Engineer: A leucine in a loop of the target, a bacterial DUF6036 domain-containing protein, lies against both the first and third helices of an 82-residue minibinder.

The target is: MQKNSVVEIVRSLNGSGTRYLIAGGLAVVAHGYLRLTADVDIILDLEDTRLRDCLRALASLGYKPRAPVSLDEFAIQAKRAQWIREKGLKVFSLFSSRHPATEIDLFAESPVDFGQAYARASRQEVAPGMEAVFLGLEDLIQLKQAAGRTKDLDDISRLKSLREGGHE

The starting binder is: SREEVQARVNQYFLYAVFAVSDERLAEVAVDYMRFLKEHGLLGQYADQLLRFVDDRFAARYGDPNTPEGKALKARLRRIANQ

Predicted starting complex, target first:
């Protein structure tokens, strides 16, 4: 069976039982703007008791932090808070030599009210018989707007156009 | 229904992005173009698909117009015009 890195990441996320929301470029594609994208941006339910199992599942795919910390420490709220406050580390990037084309970006703190965003999530098939959970369209627009990054302007414009549909 | 059609469009997008091989991309793209024609959606999406194919071949090979890239685009255009 030929395996796609994103499909393997989603398989691991789903198998862990931890709630998650895929954001970023993949969510943009999932909502109807077809473009190249490479990274998997993930909002994890940081209060889920299974969070450590999720992190270990990603580690089993070879994922390691780029920052000089252990992935297990990400499960510890006090450590995440310290990294944000002291290092400004809002996004926790993971890389894997087994999946060199696909990096994972984890939010060190949820940029959304997780429970509410999860209730509005979009569930879409990423492989036969396998769904992934994507941040909803309105939440994705708001997240990109709140980030204020110039690189997101095209995505925001396209997503807003999709929200309005072909009404005119 | 309109919701079902949009869901299928989004699925084709994810499958195209996830296509590991050129052969898989071609399979997805051909099926998608046929779907677009069947549902009267060529005007909305066909050019986007062709641009994605260009971008994918350019990113992978440095040239959107490899023989394989040209063949795929020609095949997609033939389907759109059937």
């Amino acid at each position: 069976m030929q395996k796609n890195s994103v499909v393997e990441i989603v398989r691991s996320l789903n198998g862990s039982g931890t709630r998650y929301l895929i954001a970023g470029g993949l969510a943009v594609v999932a909502h109807g703007y077809l473009r190249l994208t490479a990274d998997v941006d993930i909002i994890l339910d940081l209060e889920d008791t299974r969070l450590r199992d999720c992190l270990r599942a990603l580690a089993s795919l070879g994922y390691k932090p780029r920052a000089p910390v252990s992935l297990d420490e990400f499960a510890i709220q006090a450590k995440r808070a310290q990294w944000i406050r002291e290092k400004g580390l809002k996004v926790f990037s993971l890389f894997s030599s087994r999946h060199p084309a696909t990096e994972i970006d984890l939010f060190a703190e949820s940029p959304v009210d997780f429970g509410q965003a999860y209730a509005r999530a979009s569930r879409q098939e990423v492989a036969p018989g396998m769904e992934a959970v994507f941040l909803g369209l309105e939440d994705l627009i708001q997240l990109k707007q709140a980030a204020g990054r110039t690189k997101d302007l095209d995505d925001i414009s396209r997503l807003k156009s999709l929200r309005e549909g072909g009404h005119e | 229904s309109r919701e079902e059609v949009q869901a299928r469009v989004n699925q084709y997008f994810l499958y195209a992005v996830f296509a590991v091989s050129d052969e898989r991309l071609a399979e997805v793209a051909v099926d998608y173009m046929r779907f677009l024609k069947e549902h009267g959606l060529l005007g909305q999406y066909a050019d986007q698909l062709l641009r994605f194919v260009d971008d994918r071949f350019a990113a992978r090979y440095g040239d959107p117009n490899t023989p394989e890239g040209k063949a795929l685009k020609a095949r997609l255009r033939r389907i759109a015009n059937q």

Analyst: Every structure and binding effect here comes from computation, with no measurement behind it. Each mutant is built on the current lead, initially the starting binder, and compared with it.

Engineer: How does the binder fare with Y15R+D55A?

Analyst: The calculation disfavors it. In helix 1, Y15 hydrogen-bonds to target E125 and rests on target V126, whereas arginine finds no lasting partner, despite the acid nearby. In helix 3, A55 still meets target L36, though binder Q48 loses its bond to the target's L34 backbone.

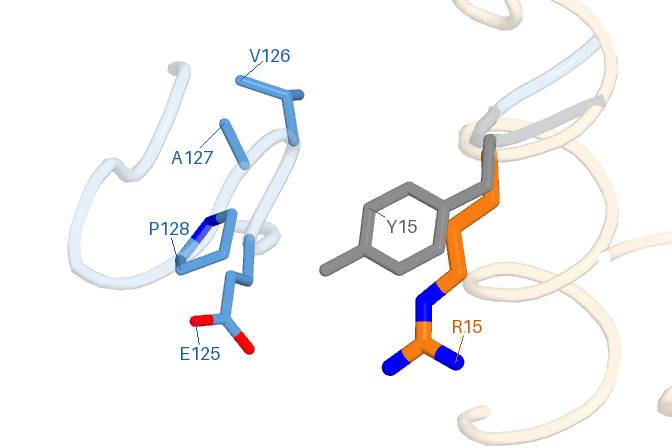
Y15R beside target E125, V126, A127 and P128, with the old side chain gray, the new one orange and target residues blue. Only one of the repeated predictions is pictured each time, with dashes for its possible hydrogen bonds; the text follows the consensus of the predictions, so the two can differ.

Engineer: What about Q48M+R60E, both in helix 3?

Analyst: This mutant is strongly favored and becomes the current lead. M48 gives up the hydrogen bond to target L34 but lies against both Y33 and L34. R60 has no stable contact, while E60 forms a salt bridge with target K3. Either mutation could supply the gain.

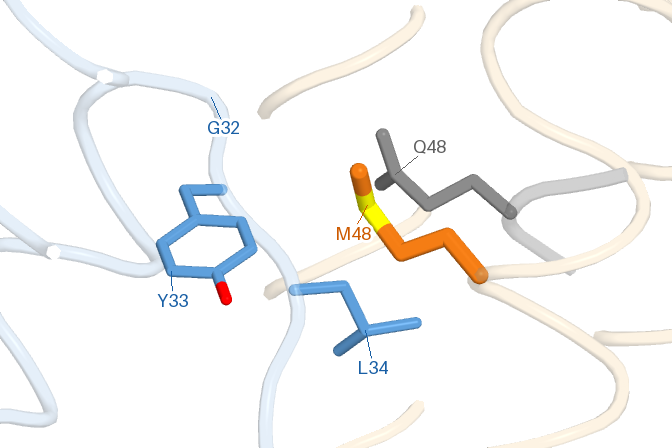
Q48M beside target G32, Y33 and L34.

Engineer: And Q44I+F52V, in the same helix?

Analyst: It is heavily disfavored, with no reliable binding arrangement predicted. In the lead, Q44 touches target H167 and F52 covers target L34, R35 and L36. Valine may be too small to replace that ring, though the two effects are not separated.

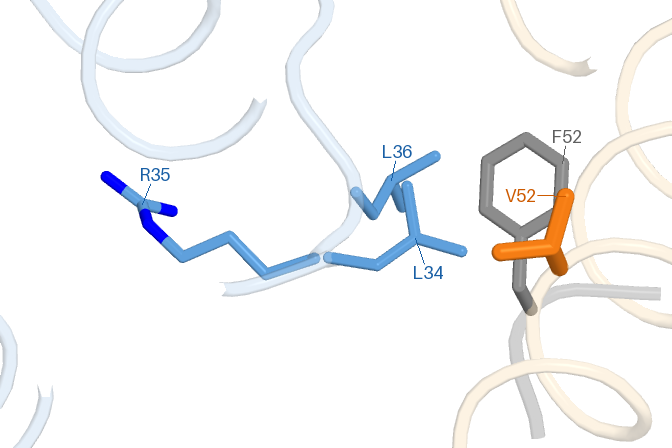
F52V with target L34, R35 and L36.

Engineer: What happens with R24N+D55P?

Analyst: The calculation strongly disfavors it and cannot place the binder with confidence. R24, in helix 2, only grazes target P128, while D55 rests on target L36. Proline lacks a backbone amide hydrogen and plausibly disrupts helix 3.

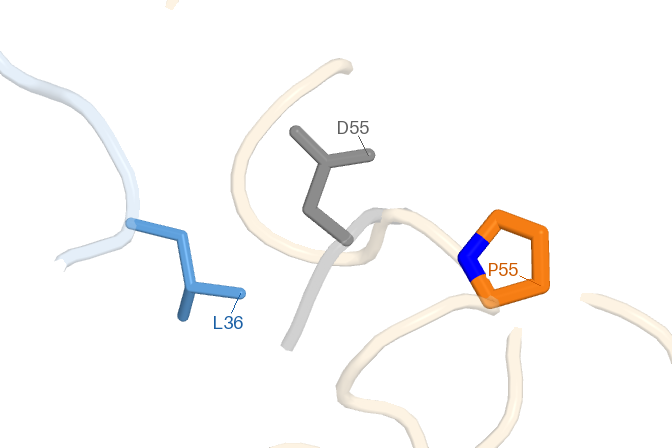
D55P laid onto the earlier design's pose, beside target L36.

Engineer: How about L14I alone?

Analyst: It is disfavored. From helix 1, L14 reaches target A30, Q124, V126 and F134. Isoleucine misses F134, and neighboring binder Y15 loses target A127. Branching closer to the backbone seems to fit this largely nonpolar patch less well.

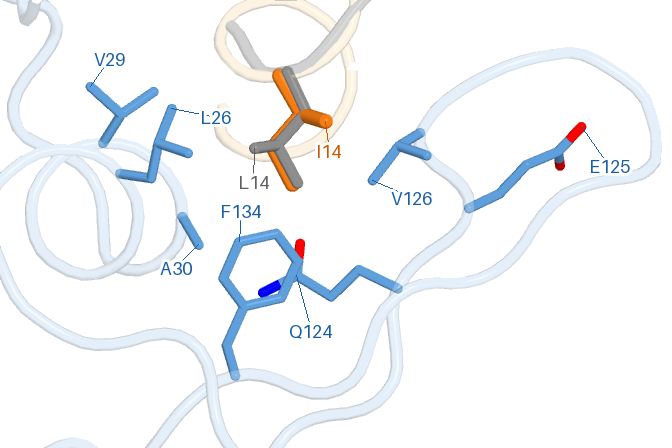
L14I among target A30, Q124, V126 and F134.

Engineer: What does E60V+Y61R do?

Analyst: The pair is sharply disfavored. These helix 3 residues hold target K3, E60 by a salt bridge and Y61 by a hydrogen bond. Neither replacement keeps a stable contact, and binder D22 also loses its bridge to K3. A more positive surface probably suits that lysine poorly.

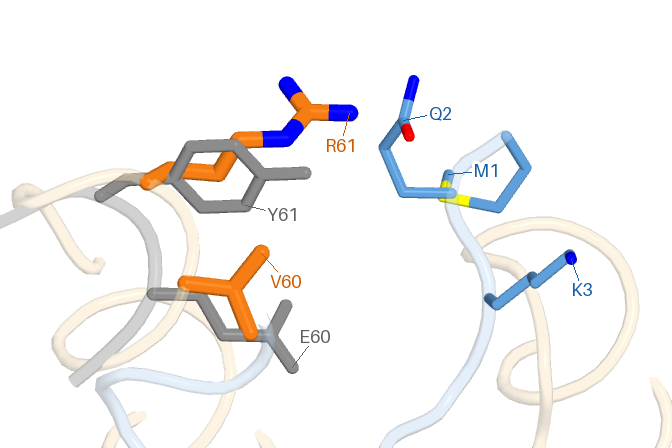
E60V+Y61R near target M1, Q2 and K3.

Engineer: And L14Q+G62L?

Analyst: The calculation heavily disfavors it, yielding no trustworthy complex. Binder G62 is a loop residue with no regular target partner. Glutamine may be too polar for L14's place against target V126 and F134, or leucine may strain the loop.

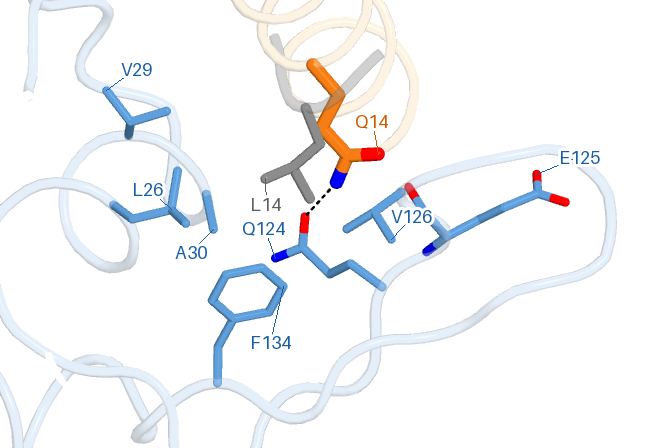
L14Q with target A30, Q124, V126 and F134.

Engineer: Where does N10D+F18R, in helix 1, stand?

Analyst: It is strongly disfavored, and its placement is uncertain. In the lead, N10 hydrogen-bonds to the backbone of target A30 and G32, and F18 nestles among target V6, V7, V10 and V126. Aspartate cannot donate hydrogen bonds as the amide does, and arginine brings charge to a hydrophobic cluster, so either could be responsible.

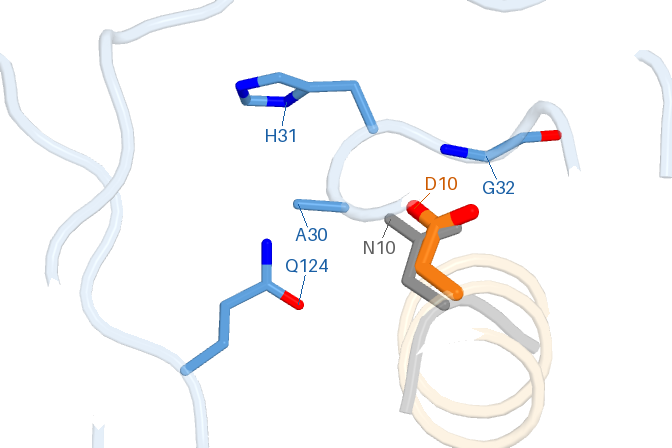
N10D laid onto the earlier design's pose, near target A30, H31, G32 and Q124.

Engineer: What of E60M+G62S?

Analyst: That is disfavored by a wide margin. M60 touches target Q2 instead of bridging to K3, and binder Y61 loses its bond to that lysine. S62, like glycine, makes no lasting contact. The lost charge pair is a likely cause, although the loop changes too.

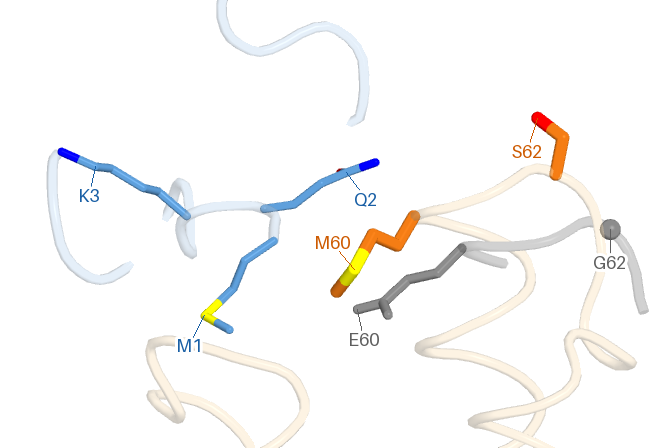
E60M+G62S near target M1, Q2 and K3.

Engineer: How does F18Y+A59S compare?

Analyst: The calculation strongly disfavors it. Y18 loses target V10 and touches target N4, while binder N10 loses its bond to target G32. Position 59, in helix 3, only brushes target L36 either way. The tyrosine hydroxyl may sit badly among the valines and shift helix 1.

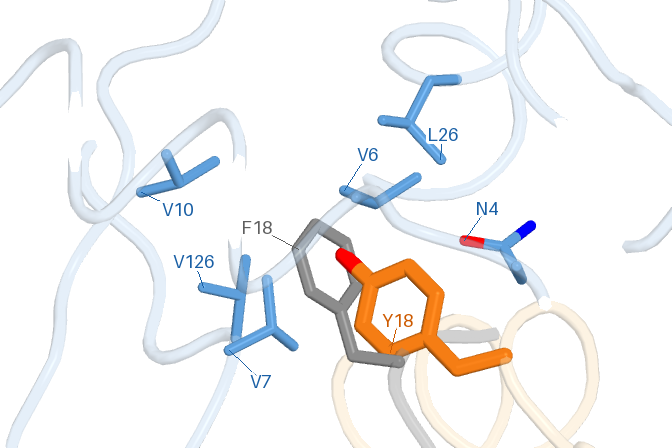
F18Y among target N4, V6, V7, V10 and V126.

Engineer: And R2H?

Analyst: The calculation is essentially indifferent, so the lead stays. At the start of helix 1, both side chains merely skim target G165 and G166, which suggests little is at stake there.

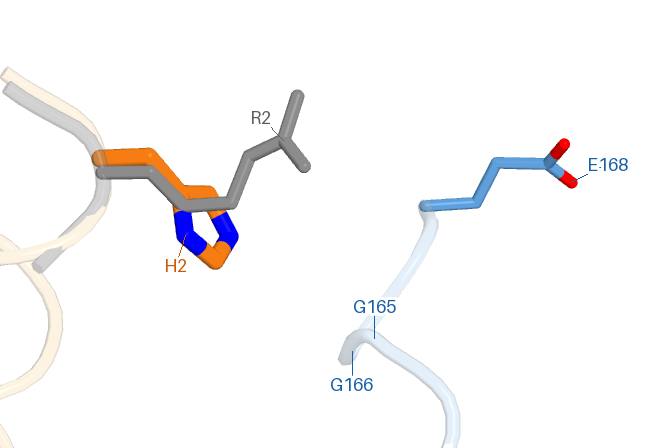
R2H near target G165, G166 and E168.

Engineer: What about F18Y+D55T?

Analyst: It is heavily disfavored. T55 keeps the contact with target L36, but Y18 exchanges target V7 and V10 for L26, and binder L14 slips off target V126. Suspicion of the tyrosine grows, though it again comes with another mutation.

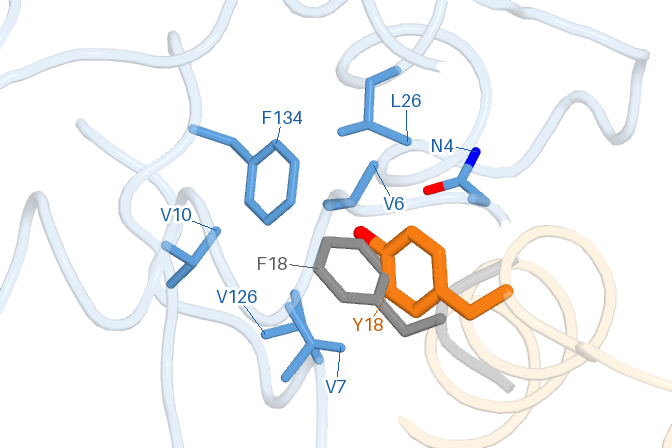
F18Y with target V6, V7, V10, L26 and V126.

Engineer: How does L42V+M48Q, in helix 3, come out?

Analyst: It is favored and becomes the current lead. Position 42 has no stable target contact before or after. The restored Q48 keeps target L34 but drops Y33, and binder N10 loses its bond to target G32. These contacts do not explain the gain.

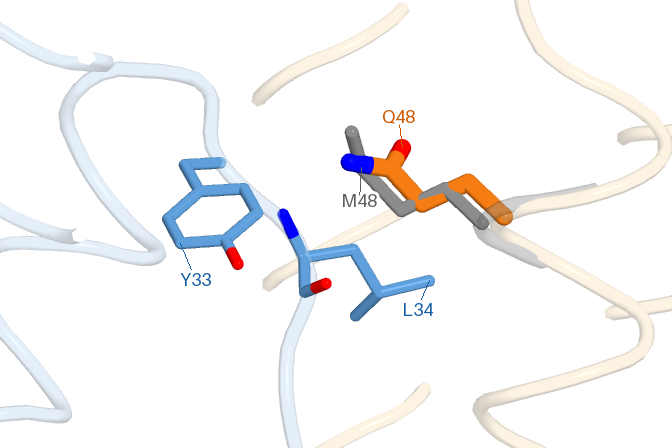
M48Q beside target Y33 and L34.

Engineer: What does Q11R change?

Analyst: It is neither favored nor disfavored to speak of, and Q11 stays. Both residues only graze target E125 from helix 1, so the added positive charge yields no predicted salt bridge.

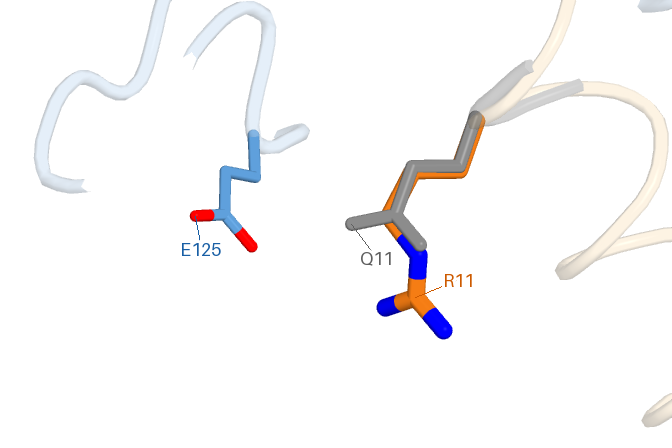
Q11R beside target E125.

Engineer: And V17R+F18Y?

Analyst: This pair is strongly disfavored, with no dependable complex predicted. Near the end of helix 1, V17 rests on target V29 and bonds through its backbone to target N4. A long, charged arginine may not fit there, and tyrosine again replaces the ring that sits among the target's valines.

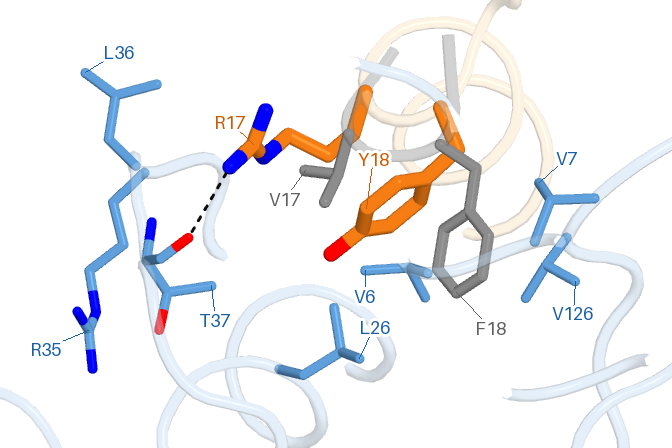
V17R+F18Y near target V6, V7, L26, R35, L36 and V126.

Engineer: What happens with F13S?

Analyst: The calculation favors it, making it the current lead. F13 spans target G32, Y33 and L34, while serine touches only L34. However, binder N10 regains its bond to target G32, Q11 bonds to target E125, and L14 reaches target V29. Removing the ring may let helix 1 settle more snugly.

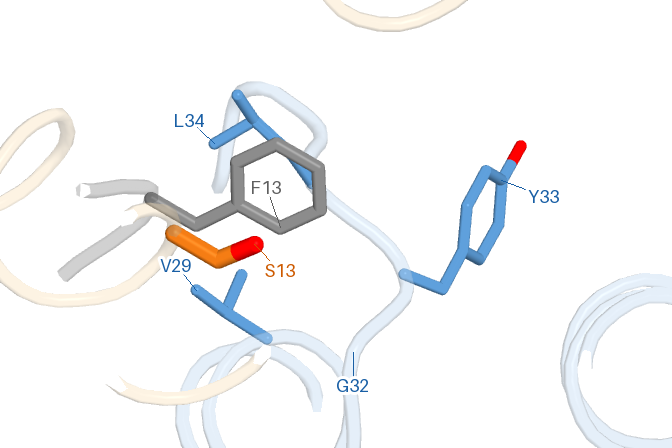
F13S with target V29, G32, Y33 and L34.

Engineer: How about Q44N?

Analyst: It comes out about level and is not kept. Both amides lightly touch target L162, G165 and G166, and asparagine also brushes H167. A new backbone bond between binder V20 and target K3 brings no clear advantage.

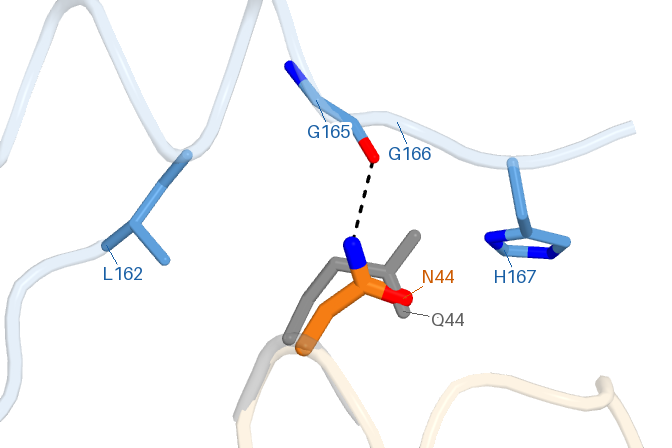
Q44N near target L162, G165, G166 and H167.

Engineer: Which design ranks highest overall?

Analyst: The one carrying F13S+L42V+R60E, with position 48 back to glutamine. The calculation strongly favors it over the start and predicts its interface with confidence.

Its sequence is: SREEVQARVNQYSLYAVFAVSDERLAEVAVDYMRFLKEHGLVGQYADQLLRFVDDRFAAEYGDPNTPEGKALKARLRRIANQ

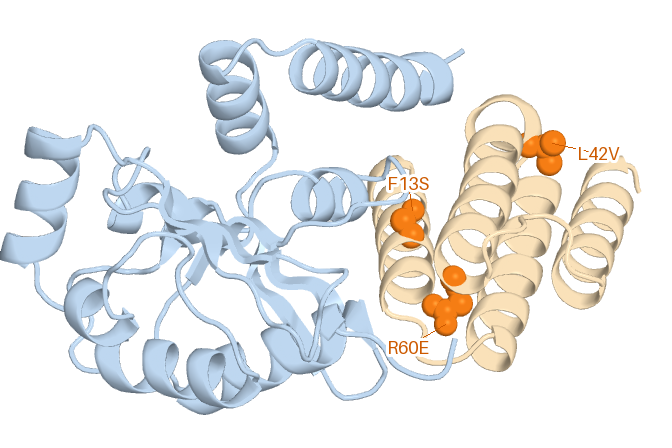
The whole final complex, with the target pale blue, the binder pale orange and the side chains that differ from the start as orange spheres.

Engineer: So what does this target want from a binder?

Analyst: In helix 1, the predictions favor leucine at 14 against target A30, V126 and F134, and a small serine over phenylalanine at 13. Single mutations support both choices. Paired mutations suggest keeping F18 in the target's valine cluster, N10's amide at the backbone of target A30 and G32, and Y15 against target E125 and V126.

In helix 3, the favored designs lay F52 across target L34 to L36, with Q48 bonding to that loop in the best one. They also carry E60 and Y61, which plausibly suit target K3, although those contacts are absent from the final model.

The predictions argue against isoleucine at 14 and, less directly, against polar or charged groups at 14, 17 and 18, even a tyrosine hydroxyl at 18. The same caution applies to shrinking F52, putting proline at 55 and removing the acid at 60.